Designing a minibinder for an LptE family protein

The surface our binder covers is a helix and its flanking loops on an LptE family protein from Prosthecochloris, with a mixture of hydrophobic, polar and charged side chains. The binder has 68 residues and meets this surface with two helices. Every structure here is modelled, and every verdict on binding is a prediction rather than a measurement.

Target sequence: MNRLAALPIMLCMLMLMQGCYSFHGGSVPAHITTVAVPLFEDRTGAGVSQLTVDFTEQLIRHIEARSRLQVGPNRDRTDAVVEAEMTSFTDESSQLSSETERALTNRITIVVHARFLDNTTRKPLFPRTSFTGFADYASGDFPGQQKAIDAAVDQITEDLFNRMISIW

Starting binder: RQEAIRELQRSYRREYRRILRQGQRQLRRNGRGQSRRQRRQQYRQLEQQLRQLDQDYERRLQQILAAA

Co-folded model of the target and the binder:
Amino acid sequence: MNRLAALPIMLCMLMLMQGCYSFHGGSVPAHITTVAVPLFEDRTGAGVSQLTVDFTEQLIRHIEARSRLQVGPNRDRTDAVVEAEMTSFTDESSQLSSETERALTNRITIVVHARFLDNTTRKPLFPRTSFTGFADYASGDFPGQQKAIDAAVDQITEDLFNRMISIW
Amino acid sequence: RQEAIRELQRSYRREYRRILRQGQRQLRRNGRGQSRRQRRQQYRQLEQQLRQLDQDYERRLQQILAAA
């Protein structure tokens, strides 16, 4: 009898079936196949409305590349909607060690609040939740500033997307 | 009928992303040296384009449904 070789394999398969379902969720509920992604709103007062376009485009790219969800038109025609607003944008000196002194580094920090709503049940899939991204750049380095902004946007869109597909 | 709706949805997704990327390029290229008023106007134009896309989708959807 091949008991010695088959038993470990069967136990592994049972563990995968018994212990893995749904505790990560890993997916949006099955009845949700379409999502509206309205343009992010700018509520920062910092004159950076162009970043909302970056957020919206990158989130849509994640959704279409990494999930079964399809972006649809207005919220009334889709199973779900993700609504987001940029609530803070700051560019401030970051604290440095005494060796570099004079805080020659700046930090970009961006905060987005978003919620994910199920249009079919009228309940939130997740409530209004904050997402923060940040990156440092050398003070006065304008190309570096743009890279830091891009990195903060990337952090937020990745975290927001992961939150969308991790509904428990 | 149902295939026409799926094609409309694909067309919407392509156009939405195209409009976003075009707006992104415009706002980044023209951001330096532009006033806050000019950037707000470009952003409002982008919003209007997206609103028109949604209206066009609704019109085309109604045409597909009426042909049934």

Each candidate is made from, and compared with, the current lead, initially the starting binder. Swaps are always in the binder.

Problem. Binder Arg28 forms salt bridges with target Asp54 and Asp150. Suppose we are considering ordering Arg28Gln: is it predicted to bind better or worse?

Solution. Neither; the prediction is about the same, so the lead stays. Glutamine only grazes target Asp54, while binder Arg13 gains a salt bridge to target Glu64. The original bridges seem dispensable, perhaps because water competes for those charges.

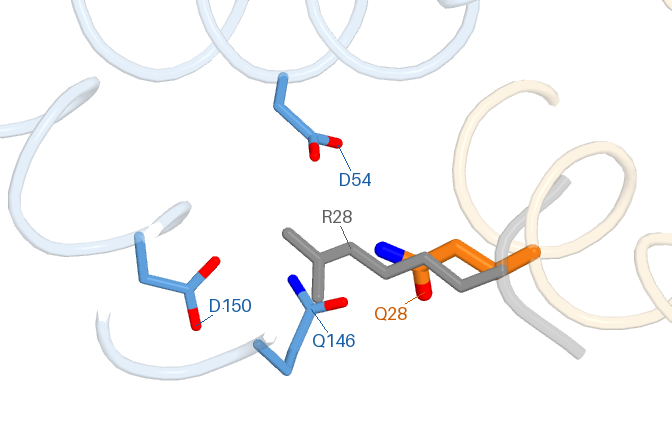
Arg28Gln, with the old side chain gray, the new one orange, and target Asp54, Gln146 and Asp150 blue. The close-ups each come from a single predicted structure, whose polar contacts are dashed; the text counts only contacts that most of the models share.

Problem. Binder Arg13 rests against target Gln70 and Val71, Gln24 hydrogen-bonds to target Asp54, and Leu50 meets target Leu39. Should we worry about Arg13Lys, Gln24Gly and Leu50Phe together?

Solution. Yes, binding is predicted to worsen greatly. Lys13 pairs with target Glu64 and Phe50 still meets target Leu39, but Gly24 loses the hydrogen bond, and binder Tyr16, Arg17 and Arg21 all shed interactions. Glycine may loosen the first helix, though its effect is not isolated.

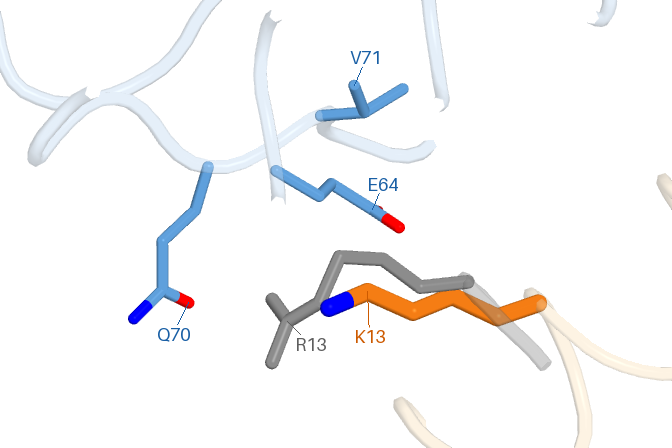
Arg13Lys beside target Glu64, Gln70 and Val71.

Problem. Binder Arg28 pairs with the target aspartates, the binder's own Asp54 skims target Pro73 and Asn74, and Glu58 pairs with target Arg77. Up, down or flat after Arg28Glu, Asp54Ser and Glu58Arg?

Solution. Far down in predicted binding, and the binder cannot be placed reliably. Both charge reversals plausibly turn attraction into repulsion.

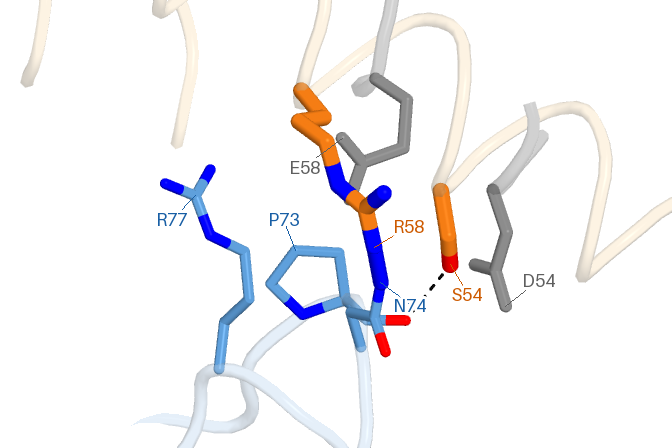
Glu58Arg and Asp54Ser with target Pro73, Asn74 and Arg77.

Problem. Binder Arg13 touches target Gln70 and Val71, Arg17 meets target Ile60 and Glu64, and Leu20 lies against target Thr56 and Glu57. Is a candidate with Arg13Leu, Arg17Lys and Leu20Phe predicted to bind more strongly?

Solution. No, it is expected to bind much more weakly, with no dependable arrangement on the target. Phenylalanine might crowd the target helix, or the arginines may be missed.

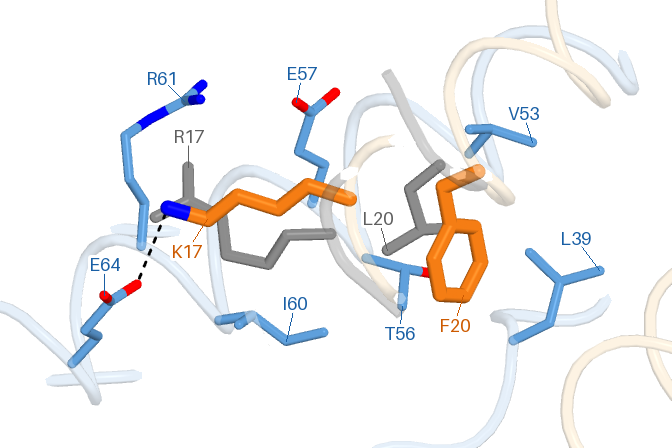
Leu20Phe and Arg17Lys with target Thr56, Glu57, Ile60 and Glu64.

Problem. Binder Leu27 leans on target Gln50. If we order Leu27Phe, should we expect better or worse binding?

Solution. Better; predicted binding improves, and this becomes the current lead. Phe27 reaches target Val53 as well as Gln50, and binder Leu61 gains contact with target Arg77. The broader ring probably covers hydrophobic surface that leucine leaves open.

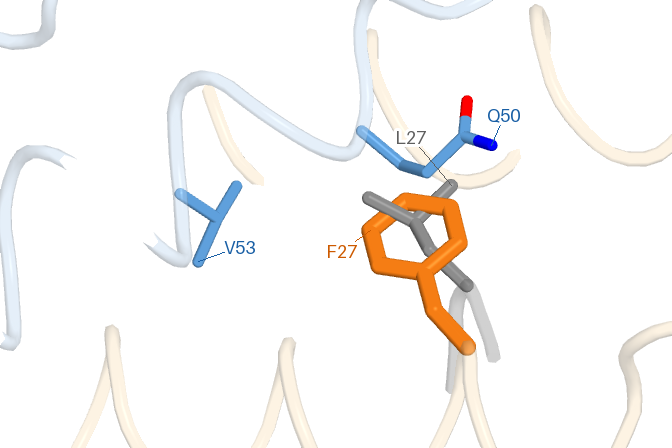
Leu27Phe beside target Gln50 and Val53.

Problem. Binder Leu46, in the second helix, sits against target Val53. Should we fear that Leu46Pro wrecks binding?

Solution. Yes, the prediction is far worse. Proline still touches target Val53, and binder Glu47 gains contact with target Leu39, so the contacts do not explain the drop. Proline lacks the backbone hydrogen that a helix uses for bonding, and probably destabilizes this one.

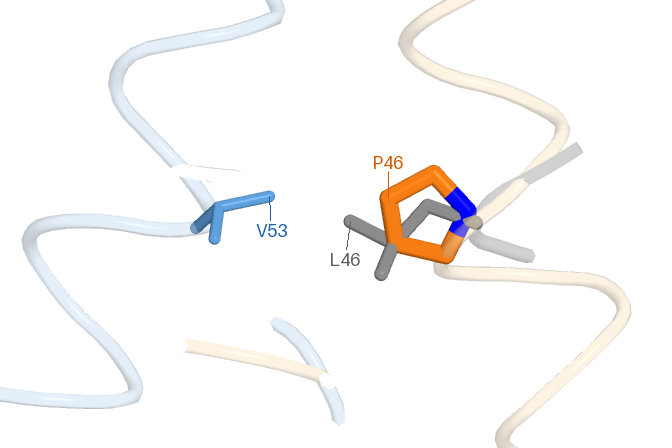
Leu46Pro beside target Val53.

Problem. Binder Arg13 now hydrogen-bonds to target Gln70, Leu20 nestles among target Val53, Thr56 and Glu57, and Leu61 touches target Arg77. Up, down or flat after Arg13Leu, Leu20Lys and Leu61Ile?

Solution. Sharply down, by prediction, and the modelled placement is uncertain. Burying a lysine charge at position 20 could be costly, as could losing Arg13's hydrogen bond.

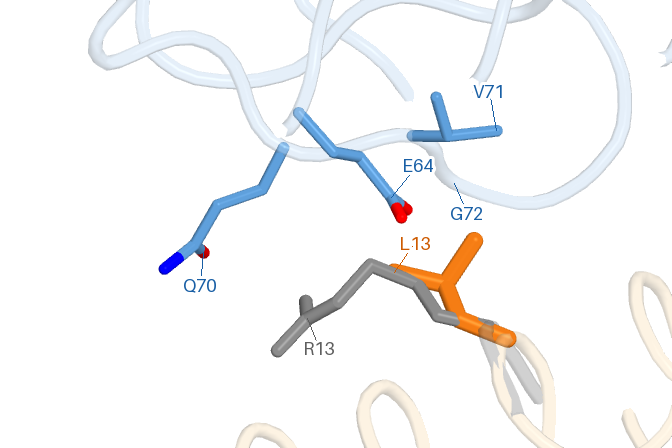
Arg13Leu laid onto the earlier design's pose, with target Glu64, Gln70, Val71 and Gly72.

Problem. Binder Asp54, in the second helix, has no lasting contact with the target. Is Asp54Asn predicted to bind more strongly?

Solution. No, computed binding is comparable, and the lead stays. Asparagine touches and hydrogen-bonds to target Asn74, but that bond may merely replace one with water.

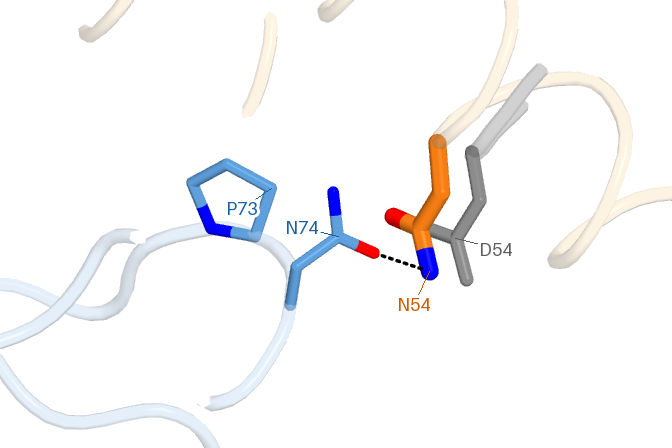
Asp54Asn beside target Pro73 and Asn74.

Problem. Binder Arg17 forms salt bridges with target Glu57 and Glu64, while Glu58 pairs with target Arg77 and binder Gln62 brushes it. Before ordering Arg17Glu, Glu58Tyr and Gln62Leu together, do we expect better or worse?

Solution. Much worse; predicted binding drops, and no trustworthy complex emerges. Glu17 would face negative charges, and Tyr58 cannot form a salt bridge, so either could contribute.

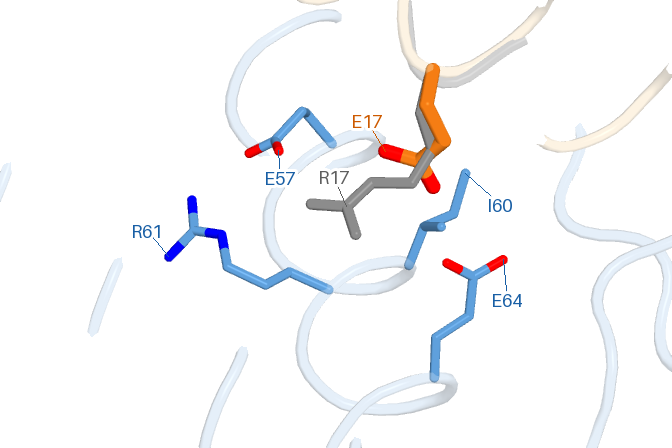
Arg17Glu laid onto the earlier design's pose, with target Glu57, Ile60, Arg61 and Glu64.

Problem. Binder Tyr12 covers target Gly72 and Pro73. Tyr16 hydrogen-bonds to the backbone of target Val37 and touches target Ile60 and Val71, while Arg17 pairs with the target glutamates. Are Tyr12Leu, Tyr16Met and Arg17Ala cause for worry?

Solution. Yes, binding is predicted to suffer badly. Leu12 hardly reaches target Pro73, Met16 meets target Ile60 and Pro73 without the backbone bond, and Ala17 holds nothing steadily. Binder Arg13 also loses its hydrogen bond. New contacts from binder Tyr57 and Glu58 to target Asn74 apparently cannot replace the first helix's grip.

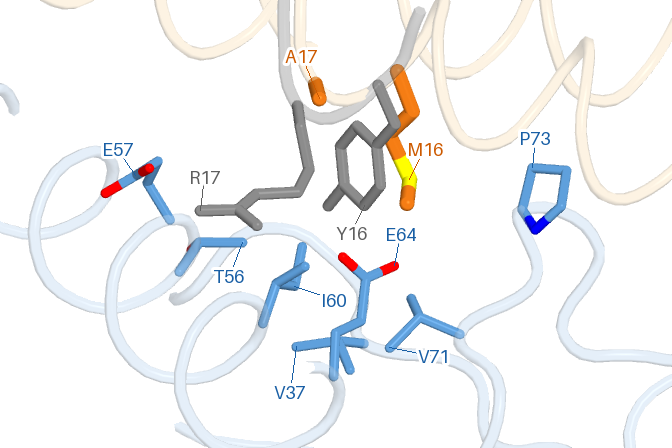
Tyr16Met and Arg17Ala with target Val37, Glu57, Ile60, Glu64, Val71 and Pro73.

Problem. Binder Arg17 and Glu58 hold their salt bridges, and Glu47 grazes target Leu39. Up, down or flat after Arg17Tyr, Glu47Ser and Glu58His?

Solution. Predicted binding goes far down, leaving the binder's position unclear. No charge is reversed here, which suggests that simply removing these bridges may hurt, although the swaps cannot be separated.

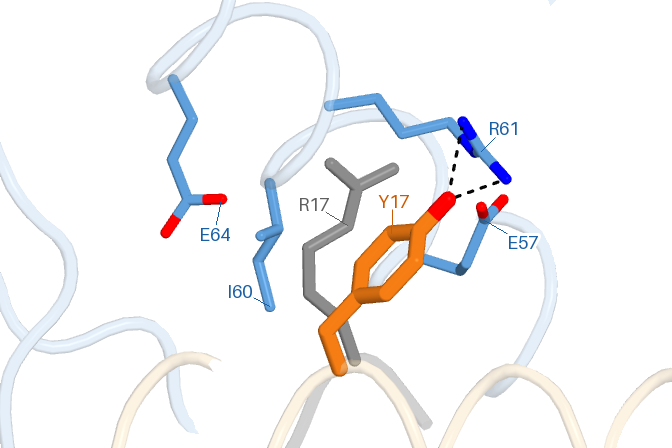
Arg17Tyr with target Glu57, Ile60, Arg61 and Glu64.

Problem. Binder Arg28 still bridges to target Asp54 and Asp150. Is Arg28Lys predicted to bind more strongly?

Solution. No, the prediction is comparable, and we keep the lead. Lysine makes no persistent target contact, supporting the idea that these bridges add little.

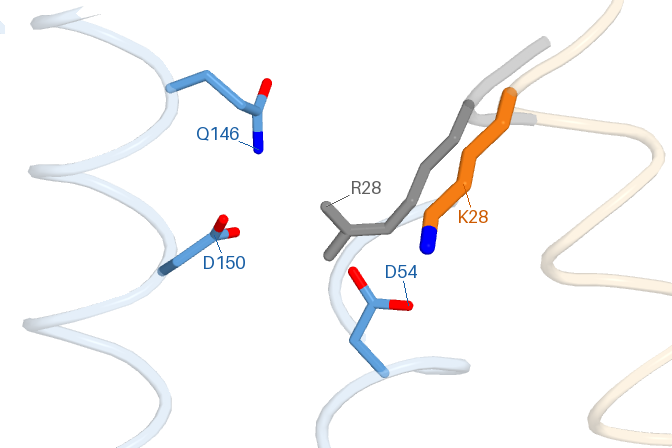
Arg28Lys with target Asp54, Gln146 and Asp150.

Problem. Binder Leu50 rests on target Leu39, which binder Glu47 only brushes, and Tyr57 covers target Pro73. Would an order for Glu47Trp, Leu50Tyr and Tyr57Trp be expected to bring a better or worse binder?

Solution. Worse; modelled binding drops. Trp47 meets target Leu39 and Glu41, Tyr50 shifts to target Pro38, and Trp57 keeps target Pro73. However, binder Tyr16, Tyr43 and Leu46 lose hydrophobic contacts, so the added bulk may prop the surfaces apart.

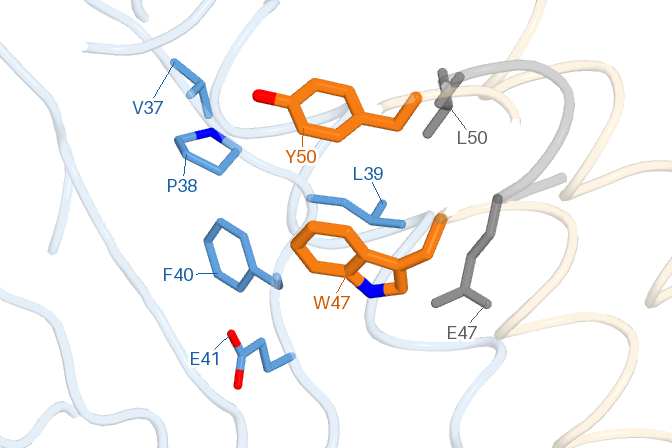
Glu47Trp and Leu50Tyr with target Pro38, Leu39 and Glu41.

Problem. Binder Tyr43 touches target Leu39 and Ser49, binder Asp54 has no steady partner, and Leu61 meets target Arg77. Should we worry about Tyr43Val, Asp54Asn and Leu61Phe?

Solution. No, they are predicted to enhance binding, and all three join Phe27 in the current lead. Val43 keeps target Ser49, Asn54 hydrogen-bonds to the backbone of target Pro73, and Phe61 lies against target Arg77. Binder Arg39 and Glu47 also engage target Gln50 and Leu39, respectively. The smaller valine may let the helix settle closer, and aromatic rings often suit arginine. No single swap earns the credit, though Asp54Asn alone changes little.

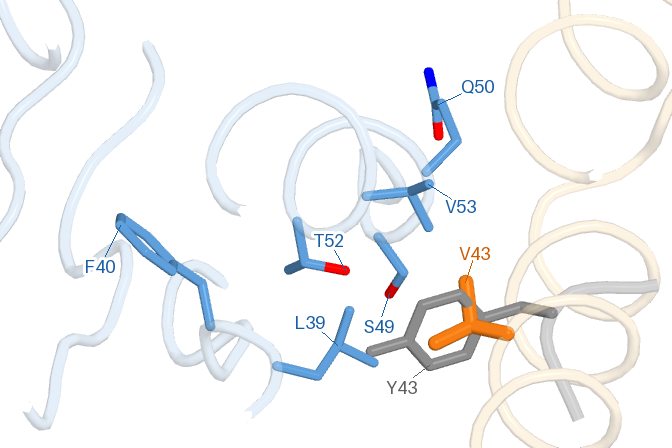
Tyr43Val with target Leu39, Ser49, Gln50 and Val53.

Problem. Binder Arg40, early in the second helix, just skims target Ser49. Up, down or flat after Arg40Glu?

Solution. Essentially flat in the prediction, so the lead stands. Glutamate makes the same glancing contact, and this position is probably too peripheral for its charge to matter.

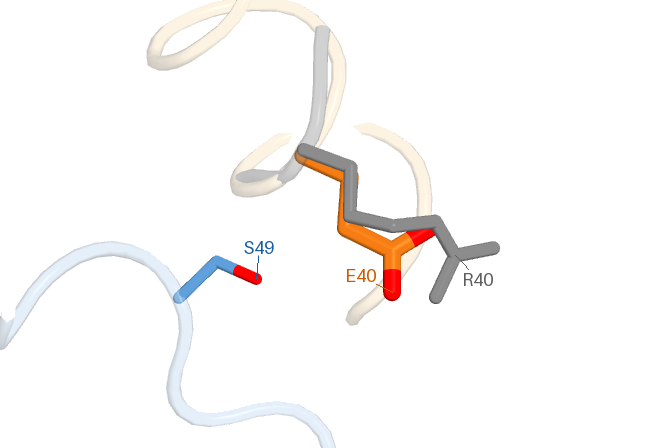
Arg40Glu beside target Ser49.

Problem. Binder Gln9 brushes target Gln70, Tyr16 engages target Val37, Ile60 and Val71, and Glu47 rests on target Leu39. Is a candidate with Gln9Asn, Tyr16Leu and Glu47Gln predicted to bind more strongly?

Solution. No, computed binding is far weaker, with no reliable placement. Tyr16Leu is the chief suspect, since it removes both a ring and a hydrogen-bonding hydroxyl, but it is not tested alone.

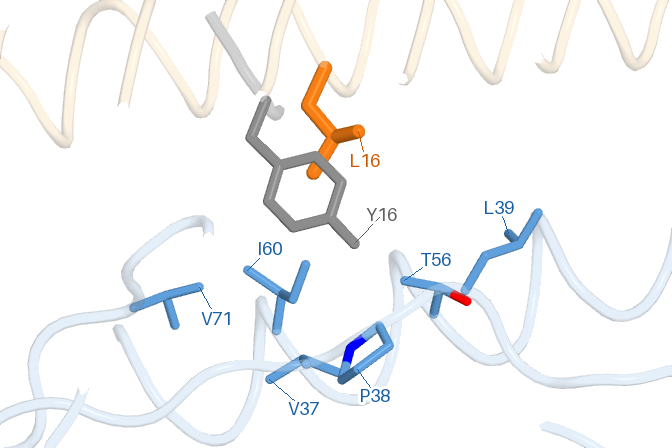
Tyr16Leu with target Val37, Ile60 and Val71.

Problem. Binder Arg21 pairs with target Glu57, Asn54 bonds to the backbone of target Pro73, and Glu58 pairs with target Arg77. We might order Arg21Lys, Asn54Lys and Glu58Asp together: better or worse?

Solution. Worse; predicted binding falls. Lys21 touches target Glu57 without the salt bridge, Lys54 trades the backbone bond for contact with target Asn74, and Asp58 keeps its bridge. The lost polar interactions may explain it: preserving a charge need not preserve its pairing.

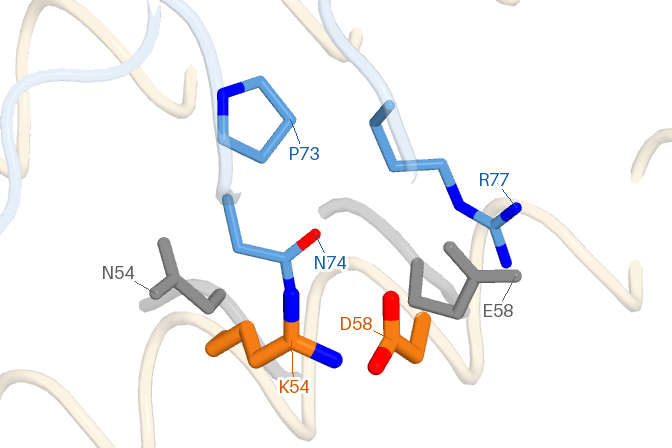
Asn54Lys and Glu58Asp with target Pro73, Asn74 and Arg77.

Problem. Binder Arg10, in the first helix, has no regular partner on the target. Should Arg10Ala worry us?

Solution. No, it is predicted to leave binding about where it is, and the lead is unchanged. Alanine likewise finds no partner. Binder Asn54 loses its backbone bond to target Pro73, suggesting that this bond contributes little.

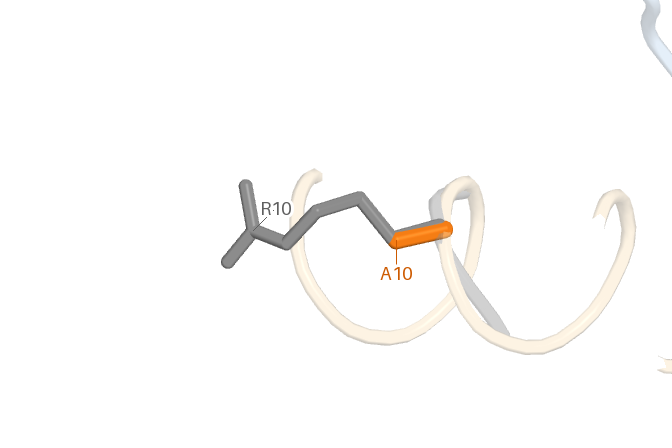
Arg10Ala, with no target residue near enough to draw.

Problem. Binder Val43 sits against target Ser49. Up, down or flat after Val43Glu?

Solution. Down, says the prediction. Glutamate hydrogen-bonds to target Ser49, but binder Arg36, Arg39 and Leu46 lose their packing against target Gly47, Gln50 and Val53, respectively. Accommodating a charge here probably disturbs more than the new bond repays.

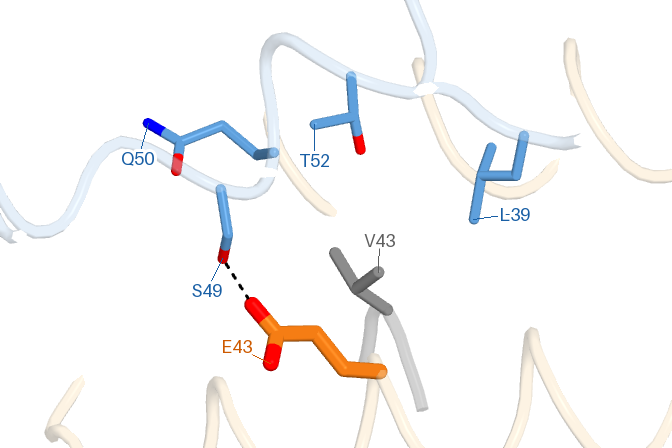
Val43Glu with target Leu39, Ser49, Gln50 and Thr52.

The best design overall carries Leu27Phe, Tyr43Val, Asp54Asn and Leu61Phe. It is predicted to bind far better than the start, and its interface is modelled with confidence.

Final binder: RQEAIRELQRSYRREYRRILRQGQRQFRRNGRGQSRRQRRQQVRQLEQQLRQLNQDYERRFQQILAAA

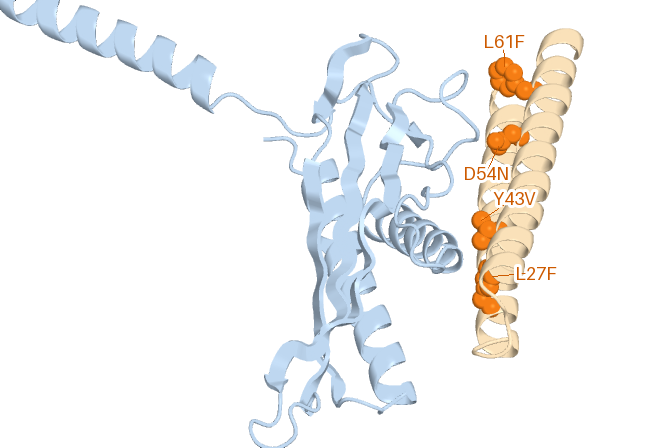
The final complex, with the target pale blue, the binder pale orange, and side chains that differ from the start as orange spheres.

So what does this target want? On the binder's first helix, the predictions favor Tyr12 and Arg13 against the target loop from Gln70 to Pro73, Tyr16 bonded to the target backbone, and Leu20 against the target helix. They also favor Arg17 and Arg21 facing target glutamates, and Gln24 bonded to target Asp54. These preferences are inferred from grouped swaps; the benefit of phenylalanine at 27 is shown alone.

On the second helix, they favor a small, uncharged side chain at 43, leucine at 46 over target Leu39 and Val53, and an acid at 58 with an aromatic ring at 61 beside target Arg77. Binder positions 10, 28 and 40 tolerate the single swaps tried, and 54 accepts aspartate or asparagine. The predictions argue against proline or glycine within the helices, lost or reversed charges at 17 and 58, several bulkier rings at once around 47 and 50, and hydrogen bonds gained at the expense of neighbouring packing.